Student: How does a small protein hold on to a surface where greasy side chains lie among charged ones? The target is a glutathione-specific gamma-glutamylcyclotransferase from Perkinsus, and the site mixes valines, methionines and tyrosines with arginines, a lysine, a glutamate and glutamines.

The target sequence is: MGYSDTNYVFAYASLMWDGPSMAGIVRTIPATLKGYSREMCIKSYVYRGTRENPGLCMGLKHSPGGHCDGMVLEMDREQMKDTLRRIDQRELVMGAYTREEVVVRTVDGQELLCYTYVVNEAADNYTGEISEDEKIRLICTGVGQKGPSIDYLVNLVMQLEEMGLDPGHLAPLLRRCREKLARGPAH

The starting minibinder, 66 residues long, is: SEEEEIEKKKEIIEILKENYDKKAVLDEIDEKNLEYIDLEFLIDVLDKYENGKAEEANKKLDFFDH

Structure prediction before any mutation:
């Protein structure tokens, strides 16, 4: 097997709501990853936007002094090769992420070695550095096959809050998006 | 060979784009990363479409949502 001796994956965005029901996932555990942070920095061209009007989805970036609250997905060891292969297919085939190994701390105090998926800053759909106003515009206007881009952010914030985790900068970002939508089109 | 397998993956992807309205999703695959898609996965998706199991096939292709 070309993998390390770990059966854990750290999920910080859509895998938090898609991962628990995947075949071969047997447990989920809230956890914190230090030294990284979430950022809405990946353009969505199909599910939360189009190529003409993209939405945004989440990337994980190295961030000294930062942290990212999320979820450990525990893979069944007998199914681990197949389960990780399916997650890799989901996360790597479009080129937006690279798989890395990180150490997380679970809410029950364990330190676990996990795979996770970090932004590939060379990817076509990486935003680079864009203003908060431009992020808000893309989130508020992107609509794709799974609906509005803002619903992606709503679901992430809801999942973090339901788990008792800190949404961090995502909460004020969502608030600003909602304020923009309540005012209607800008003049 | 690995090259033959890659070409077969590309062939199935084109069939899916042309015949089952999956161009928008499948155009987002980076061809440098076809090693991360199993040929058996693509065959299974195509088989499901050909046998009238489109809902199952659509769910399998829904793996690109991040």
């Amino acid at each position: 097997m070309g993998y390390s001796d770990t059966n854990y994956v750290f999920a910080y965005a859509s895998l938090m709501w898609d991962g628990p029901s995947m075949a071969g996932i047997v447990r989920t555990i809230p956890a914190t990853l230090k030294g990284y942070s979430r950022e809405m920095c990946i353009k969505s061209y199909v599910y939360r936007g189009t190529r003409e009007n993209p939405g945004l989805c989440m990337g994980l970036k190295h961030s000294p002094g930062g942290h990212c609250d999320g979820m450990v997905l525990e893979m069944d060891r007998e199914q681990m090769k197949d389960t990780l292969r399916r997650i890799d297919q989901r996360e790597l085939v479009m080129g937006a992420y690279t798989r890395e190994e990180v150490v997380v701390r679970t809410v029950d105090g364990q330190e676990l070695l996990c795979y996770t998926y970090v932004v590939n800053e060379a990817a076509d759909n990486y935003t680079g550095e864009i203003s908060e106003d431009e992020k808000i515009r893309l989130i508020c206007t992107g609509v794709g096959q799974k609906g509005p881009s803002i619903d992606y952010l709503v679901n992430l914030v809801m999942q973090l809050e339901e788990m008792g985790l800190d949404p961090g900068h995502l909460a004020p970002l969502l608030r600003r998006c909602r304020e923009k939508l309540a005012r209607g089109p800008a003049h | 060979s690995e090259e033959e397998e890659i070409e077969k993956k590309k062939e199935i992807i084109e069939i899916l784009k042309e015949n089952y309205d999956k161009k928008a999703v499948l155009d987002e695959i980076d061809e440098k990363n076809l090693e991360y898609i199993d040929l058996e996965f693509l065959i299974d998706v195509l088989d499901k479409y050909e046998n009238g199991k489109a809902e199952e096939a659509n769910k399998k292709l829904d793996f690109f949502d991040h």

Tutor: It has to cover the nonpolar groups while leaving the polar ones with partners or water. All the structures and binding outcomes here are computed estimates, and none has been measured. Each step makes one or more swaps in the template, the best design so far, and is judged against it.

Student: What happens with I37M, D62L, F63R and F64K?

Tutor: They are predicted to impair binding severely, and no reliable complex emerges. In the template, I37 and both phenylalanines lie against the target's stretch from Q89 to M94, while D62 pairs with its K146. Putting positive charges near target R90 could be costly, but the swaps cannot be judged separately.

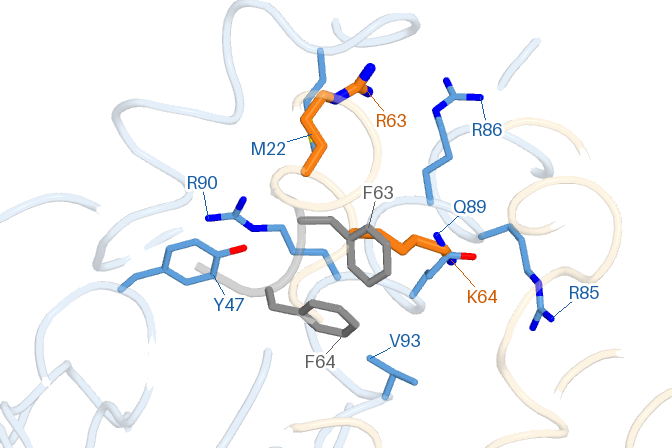
F64K and F63R laid onto the template's pose near target Q89, R90 and V93, with old side chains gray, new ones orange and target residues blue. Here and below, any dashes link polar atoms that lie close in one sampled model; the description keeps to bonds found in a majority of the models.

Student: And D30E, Y36V, D62I and F64Y?

Tutor: This set is also predicted to impair binding greatly, leaving the placement uncertain. Valine may not reach target L92 as Y36 does, isoleucine cannot form a salt bridge with K146, and tyrosine brings a hydroxyl toward nonpolar V93 and M94. Any of these might contribute.

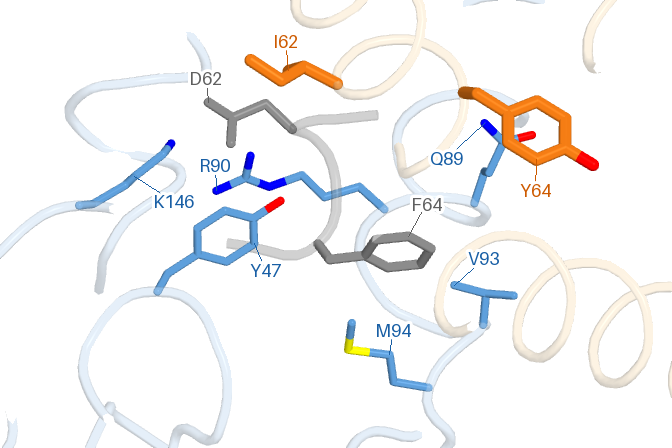
F64Y and D62I laid onto the template's pose near target V93, M94 and K146.

Student: What about V25I alone?

Tutor: Predicted binding is essentially unchanged. Either side chain, in the binder's second helix, rests on target V46. Binder I29 and F63 pick up contacts with target M94 and M22, without evident benefit, so the template stays.

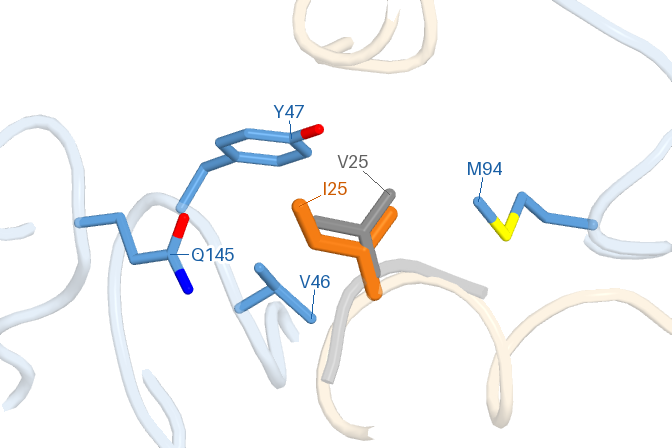
V25I beside target V46, Y47 and M94.

Student: Suppose we make A24Q, D30E, L61D and D65E.

Tutor: The combination is predicted to impair binding badly, with no dependable pose. Binder A24 only grazes the target, but the backbones of D30, L61 and D65 hydrogen-bond to target V93, Y47 and R90, respectively. Altered side chains might unsettle those alignments, though which matters is unknown.

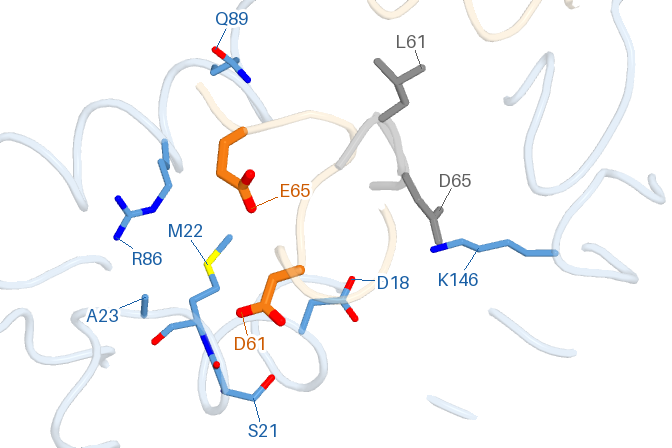
D65E and L61D laid onto the template's pose near target M22, R86 and K146.

Student: How do V25M, E28I, D62S and F64L fare?

Tutor: They are predicted to impair binding heavily, and the binder finds no convincing placement. Its E28 normally lies across target Y45, V46 and M94 and forms a salt bridge with R51. Isoleucine cannot supply that charge, but the other swaps cloud the explanation.

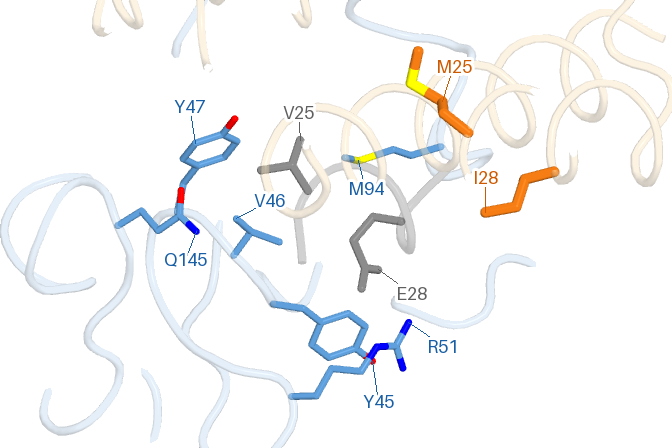
E28I and V25M laid onto the template's pose near target Y45, V46, R51 and M94.

Student: What of K22M, V25I, D62S and D65S?

Tutor: Together they are predicted to improve binding, and all enter the template. Both aspartates give up salt bridges to target K146. In exchange, S62 lies against Y47 and hydrogen-bonds to K146 through its own backbone, while S65 hydrogen-bonds to R90's backbone and to E91. Binder I25 now meets Y47, and the new methionine has no lasting contact. Small, neutral hydroxyl groups may suit this region, particularly near the target's acidic E91, but no single swap can take the credit.

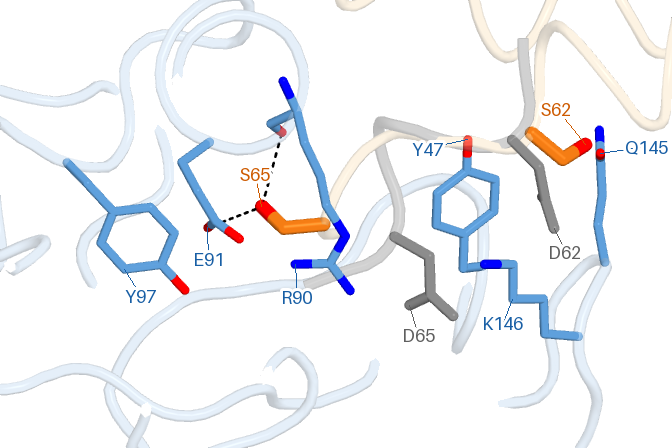
D65S and D62S among target Y47, R90, E91 and K146.

Student: What does D38E do?

Tutor: It is predicted to impair binding drastically, leaving no trustworthy pose. In the template, this loop aspartate forms a salt bridge with target R85, and its backbone bonds to Q89. The charge is preserved, so side-chain length or local loop shape probably matters.

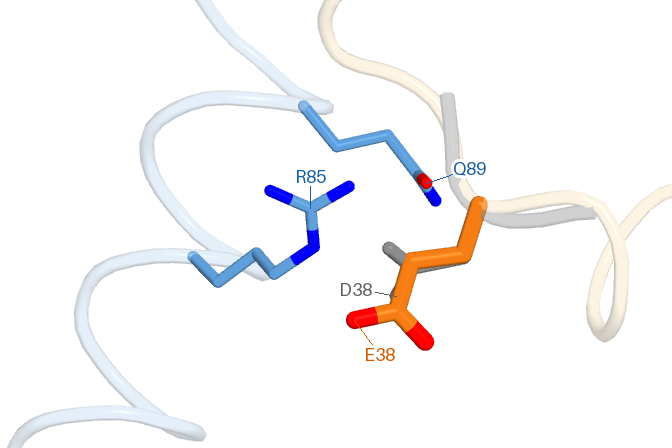
D38E laid onto the template's pose beside target R85 and Q89.

Student: And D30E with I37V, D38S and F41V?

Tutor: That group is predicted to impair binding sharply, with the placement unresolved. Serine removes the charge facing target R85, and the valines shrink side chains that cover V93 and Q89. The losses may add up, though none is isolated here.

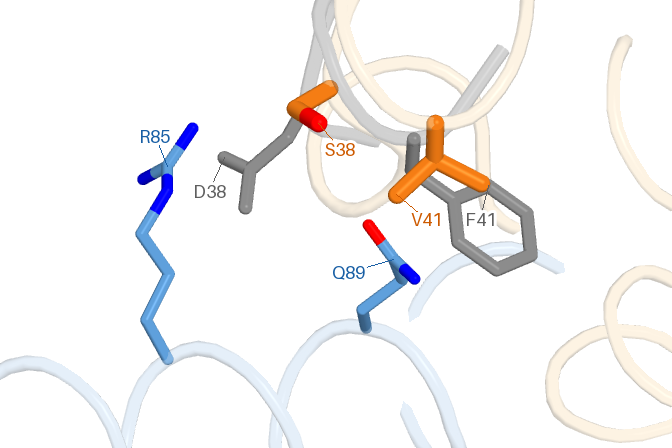
D38S and F41V laid onto the template's pose beside target R85 and Q89.

Student: How about I25Y?

Tutor: Tyrosine is predicted to impair binding. It keeps isoleucine's contact with target Y47 and also reaches Q145, while binder E35 loses a backbone hydrogen bond to R85. The bulky ring may shift how the binder sits.

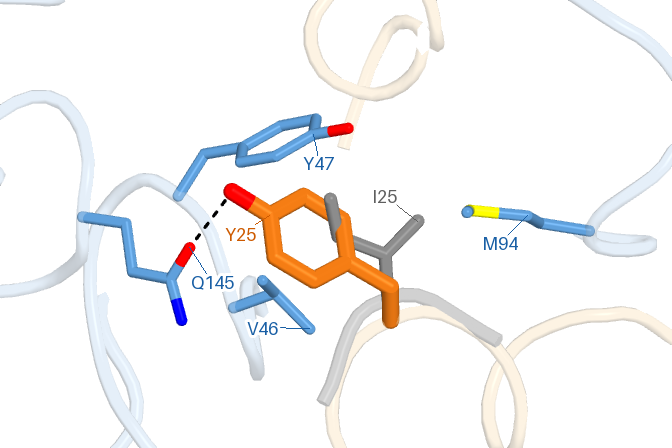
I25Y near target V46, Y47 and Q145.

Student: What follows from S65P?

Tutor: This swap is predicted to impair binding. Proline, in the binder's tail, still touches target R90, but serine's hydrogen bonds to R90 and E91 disappear. Proline has neither a hydroxyl nor a backbone NH, which plausibly explains the loss.

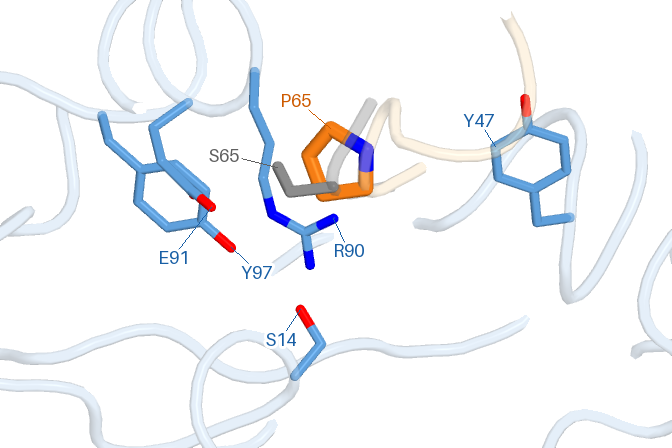
S65P near target R90, E91 and Y97.

Student: And I37Y?

Tutor: It is predicted to impair binding greatly, and no credible complex forms in the model. Isoleucine in this binder loop nestles against target V93. A long, flat ring with a polar tip may fit that spot poorly.

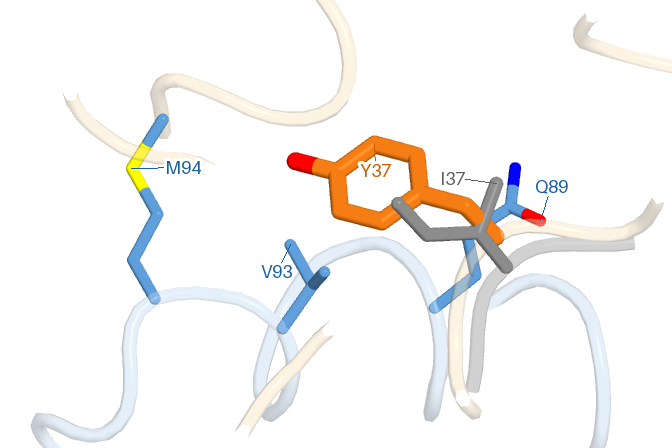
I37Y laid onto the template's pose near target Q89, V93 and M94.

Student: What about E28D?

Tutor: Aspartate is predicted to impair binding severely, leaving the pose in doubt. Glutamate's extra methylene probably lets it both lie along target Y45, V46 and M94 and reach R51. As at binder position 38, keeping the charge appears insufficient.

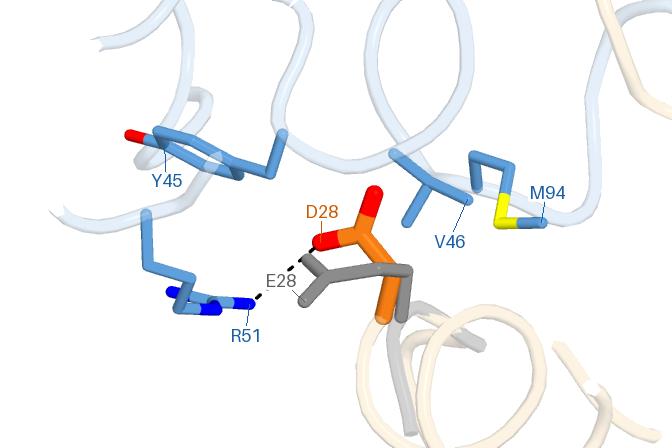
E28D beside target Y45, V46, R51 and M94.

Student: Now take E28V, I37S, F64H and S65I.

Tutor: These are predicted to impair binding profoundly, without a reliable placement. They remove the charge that meets target R51 and the hydroxyl near E91, and put more polar groups against V93 and M94. Their individual costs are unknown.

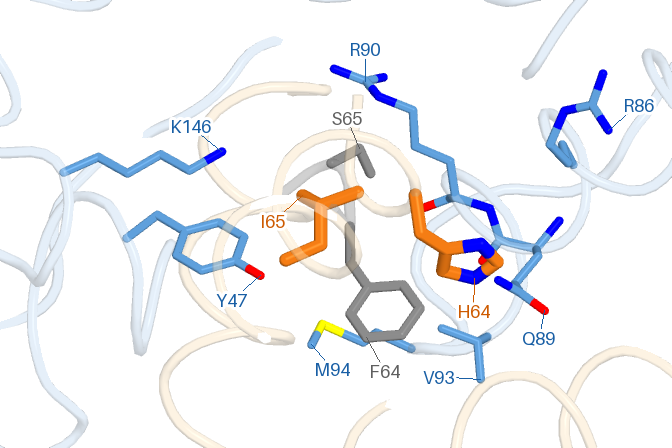
F64H and S65I laid onto the template's pose near target R90, V93 and M94.

Student: What does D21G change?

Tutor: Glycine is predicted to impair binding. The hydrogen bond from this position's backbone to target Q145 vanishes, as does binder S62's contact with Y47. Glycine retains the backbone atoms, so the cause may be indirect, such as a looser second helix.

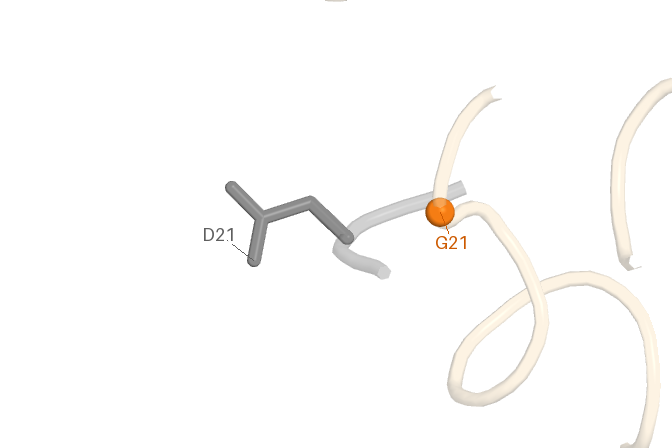
D21G, with the old binder laid onto the new pose and no target residue close enough to draw.

Student: And S62E?

Tutor: That is predicted to impair binding too. Glutamate, in the binder's fourth helix, touches target K146 but forms no salt bridge, and serine's backbone bond and Y47 contact are lost. A nearby lysine seems no guarantee that an acid will help.

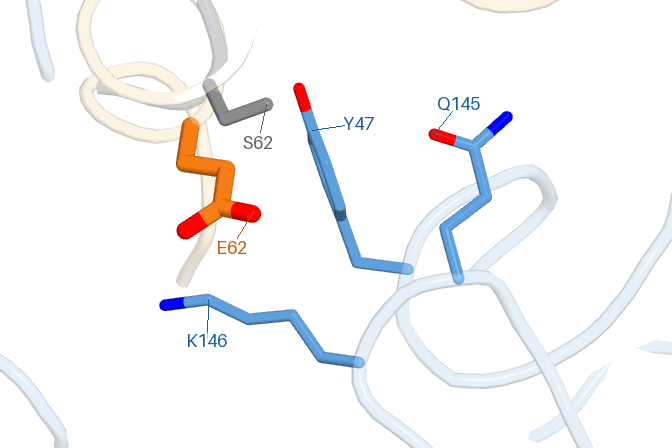
S62E near target Y47, Q145 and K146.

Student: How does N58H fare?

Tutor: Histidine is predicted to improve binding and joins the template. Asparagine, also in the fourth helix, only brushes target Q145, whereas histidine hydrogen-bonds to it. The ring's slightly longer reach probably closes the gap.

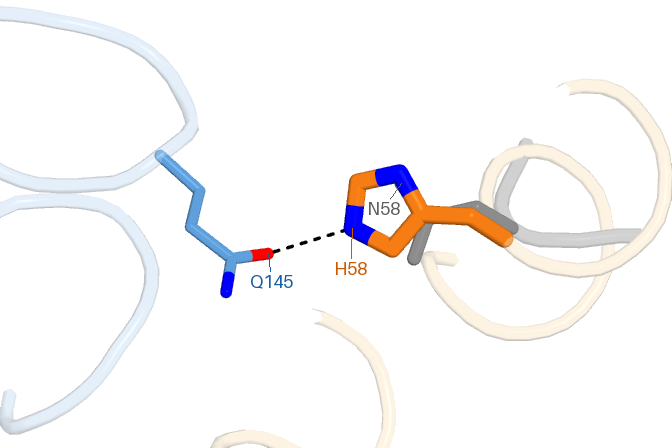
N58H beside target Q145.

Student: What about Y20P?

Tutor: Proline is predicted to improve binding, so it is carried forward. Neither residue holds a steady target contact. Elsewhere, binder S65 settles against target E91 and H66 loses a backbone bond to S44, which hardly explains the gain. Proline might steady the start of the second helix, but that is conjecture.

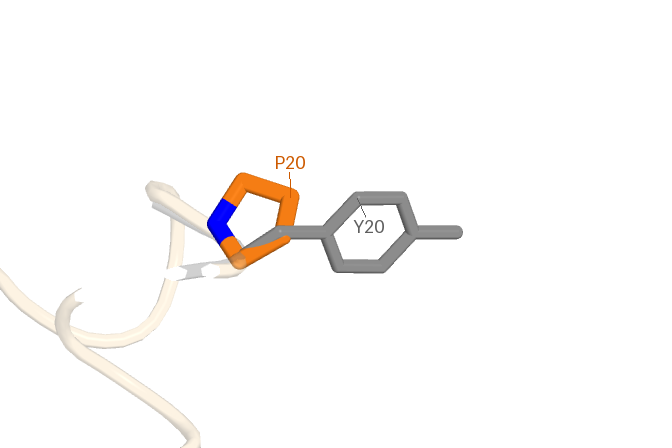
Y20P, with no target residue close enough to draw.

Student: And I25M?

Tutor: Methionine is predicted to impair binding substantially. It touches target V46 and M94 as well as isoleucine's partner Y47, but binder E28 loses V46, F64 loses M94, and S62 loses its backbone bond to K146. The longer chain may displace its neighbours, so wider contact need not mean a better fit.

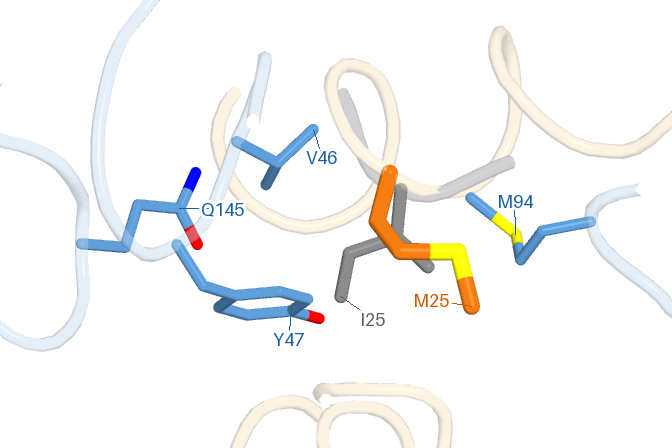
I25M among target V46, Y47 and M94.

Student: Which design comes out best overall?

Tutor: The template carrying Y20P, K22M, V25I, N58H, D62S and D65S. It is predicted to improve binding greatly over the start, and its interface is modelled with confidence.

Its sequence is: SEEEEIEKKKEIIEILKENPDMKAILDEIDEKNLEYIDLEFLIDVLDKYENGKAEEAHKKLSFFSH

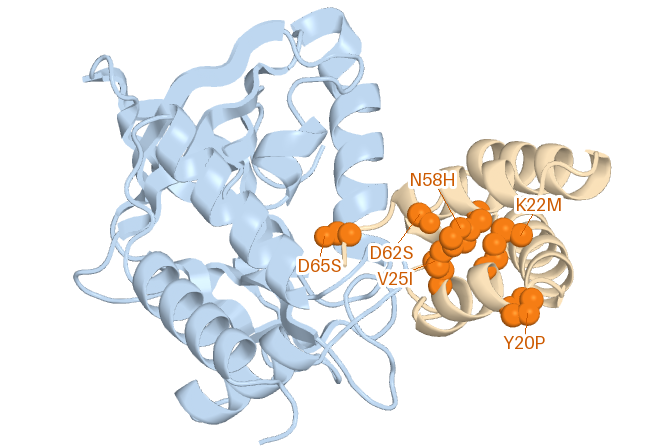
The final complex, with the target pale blue, the binder pale orange and side chains that differ from the start as orange spheres.

Student: So what does this target want from a binder?

Tutor: The predictions favor close-fitting nonpolar cover for target L92, V93 and M94, supplied by binder I29, Y36, I37 and F64, with F41 and F63 against Q89. Of these, only position 37 is varied alone, and there isoleucine is preferred to tyrosine. Position 25, by target V46 and Y47, favors a compact, branched residue such as isoleucine or valine.

The acids appear to need particular lengths: glutamate at 28 to reach target R51, and aspartate at 38, although its R85 salt bridge is absent from the final model. Toward the tail, the models favor serines at 62 and 65 for hydrogen bonding with target K146, R90 and E91, and histidine at 58 for Q145. They also prefer proline at 20 and aspartate at 21, perhaps for helix shape.

They argue against resizing the acids at 28 and 38, long or bulky side chains at 25, glycine at 21, glutamate at 62 and proline at 65.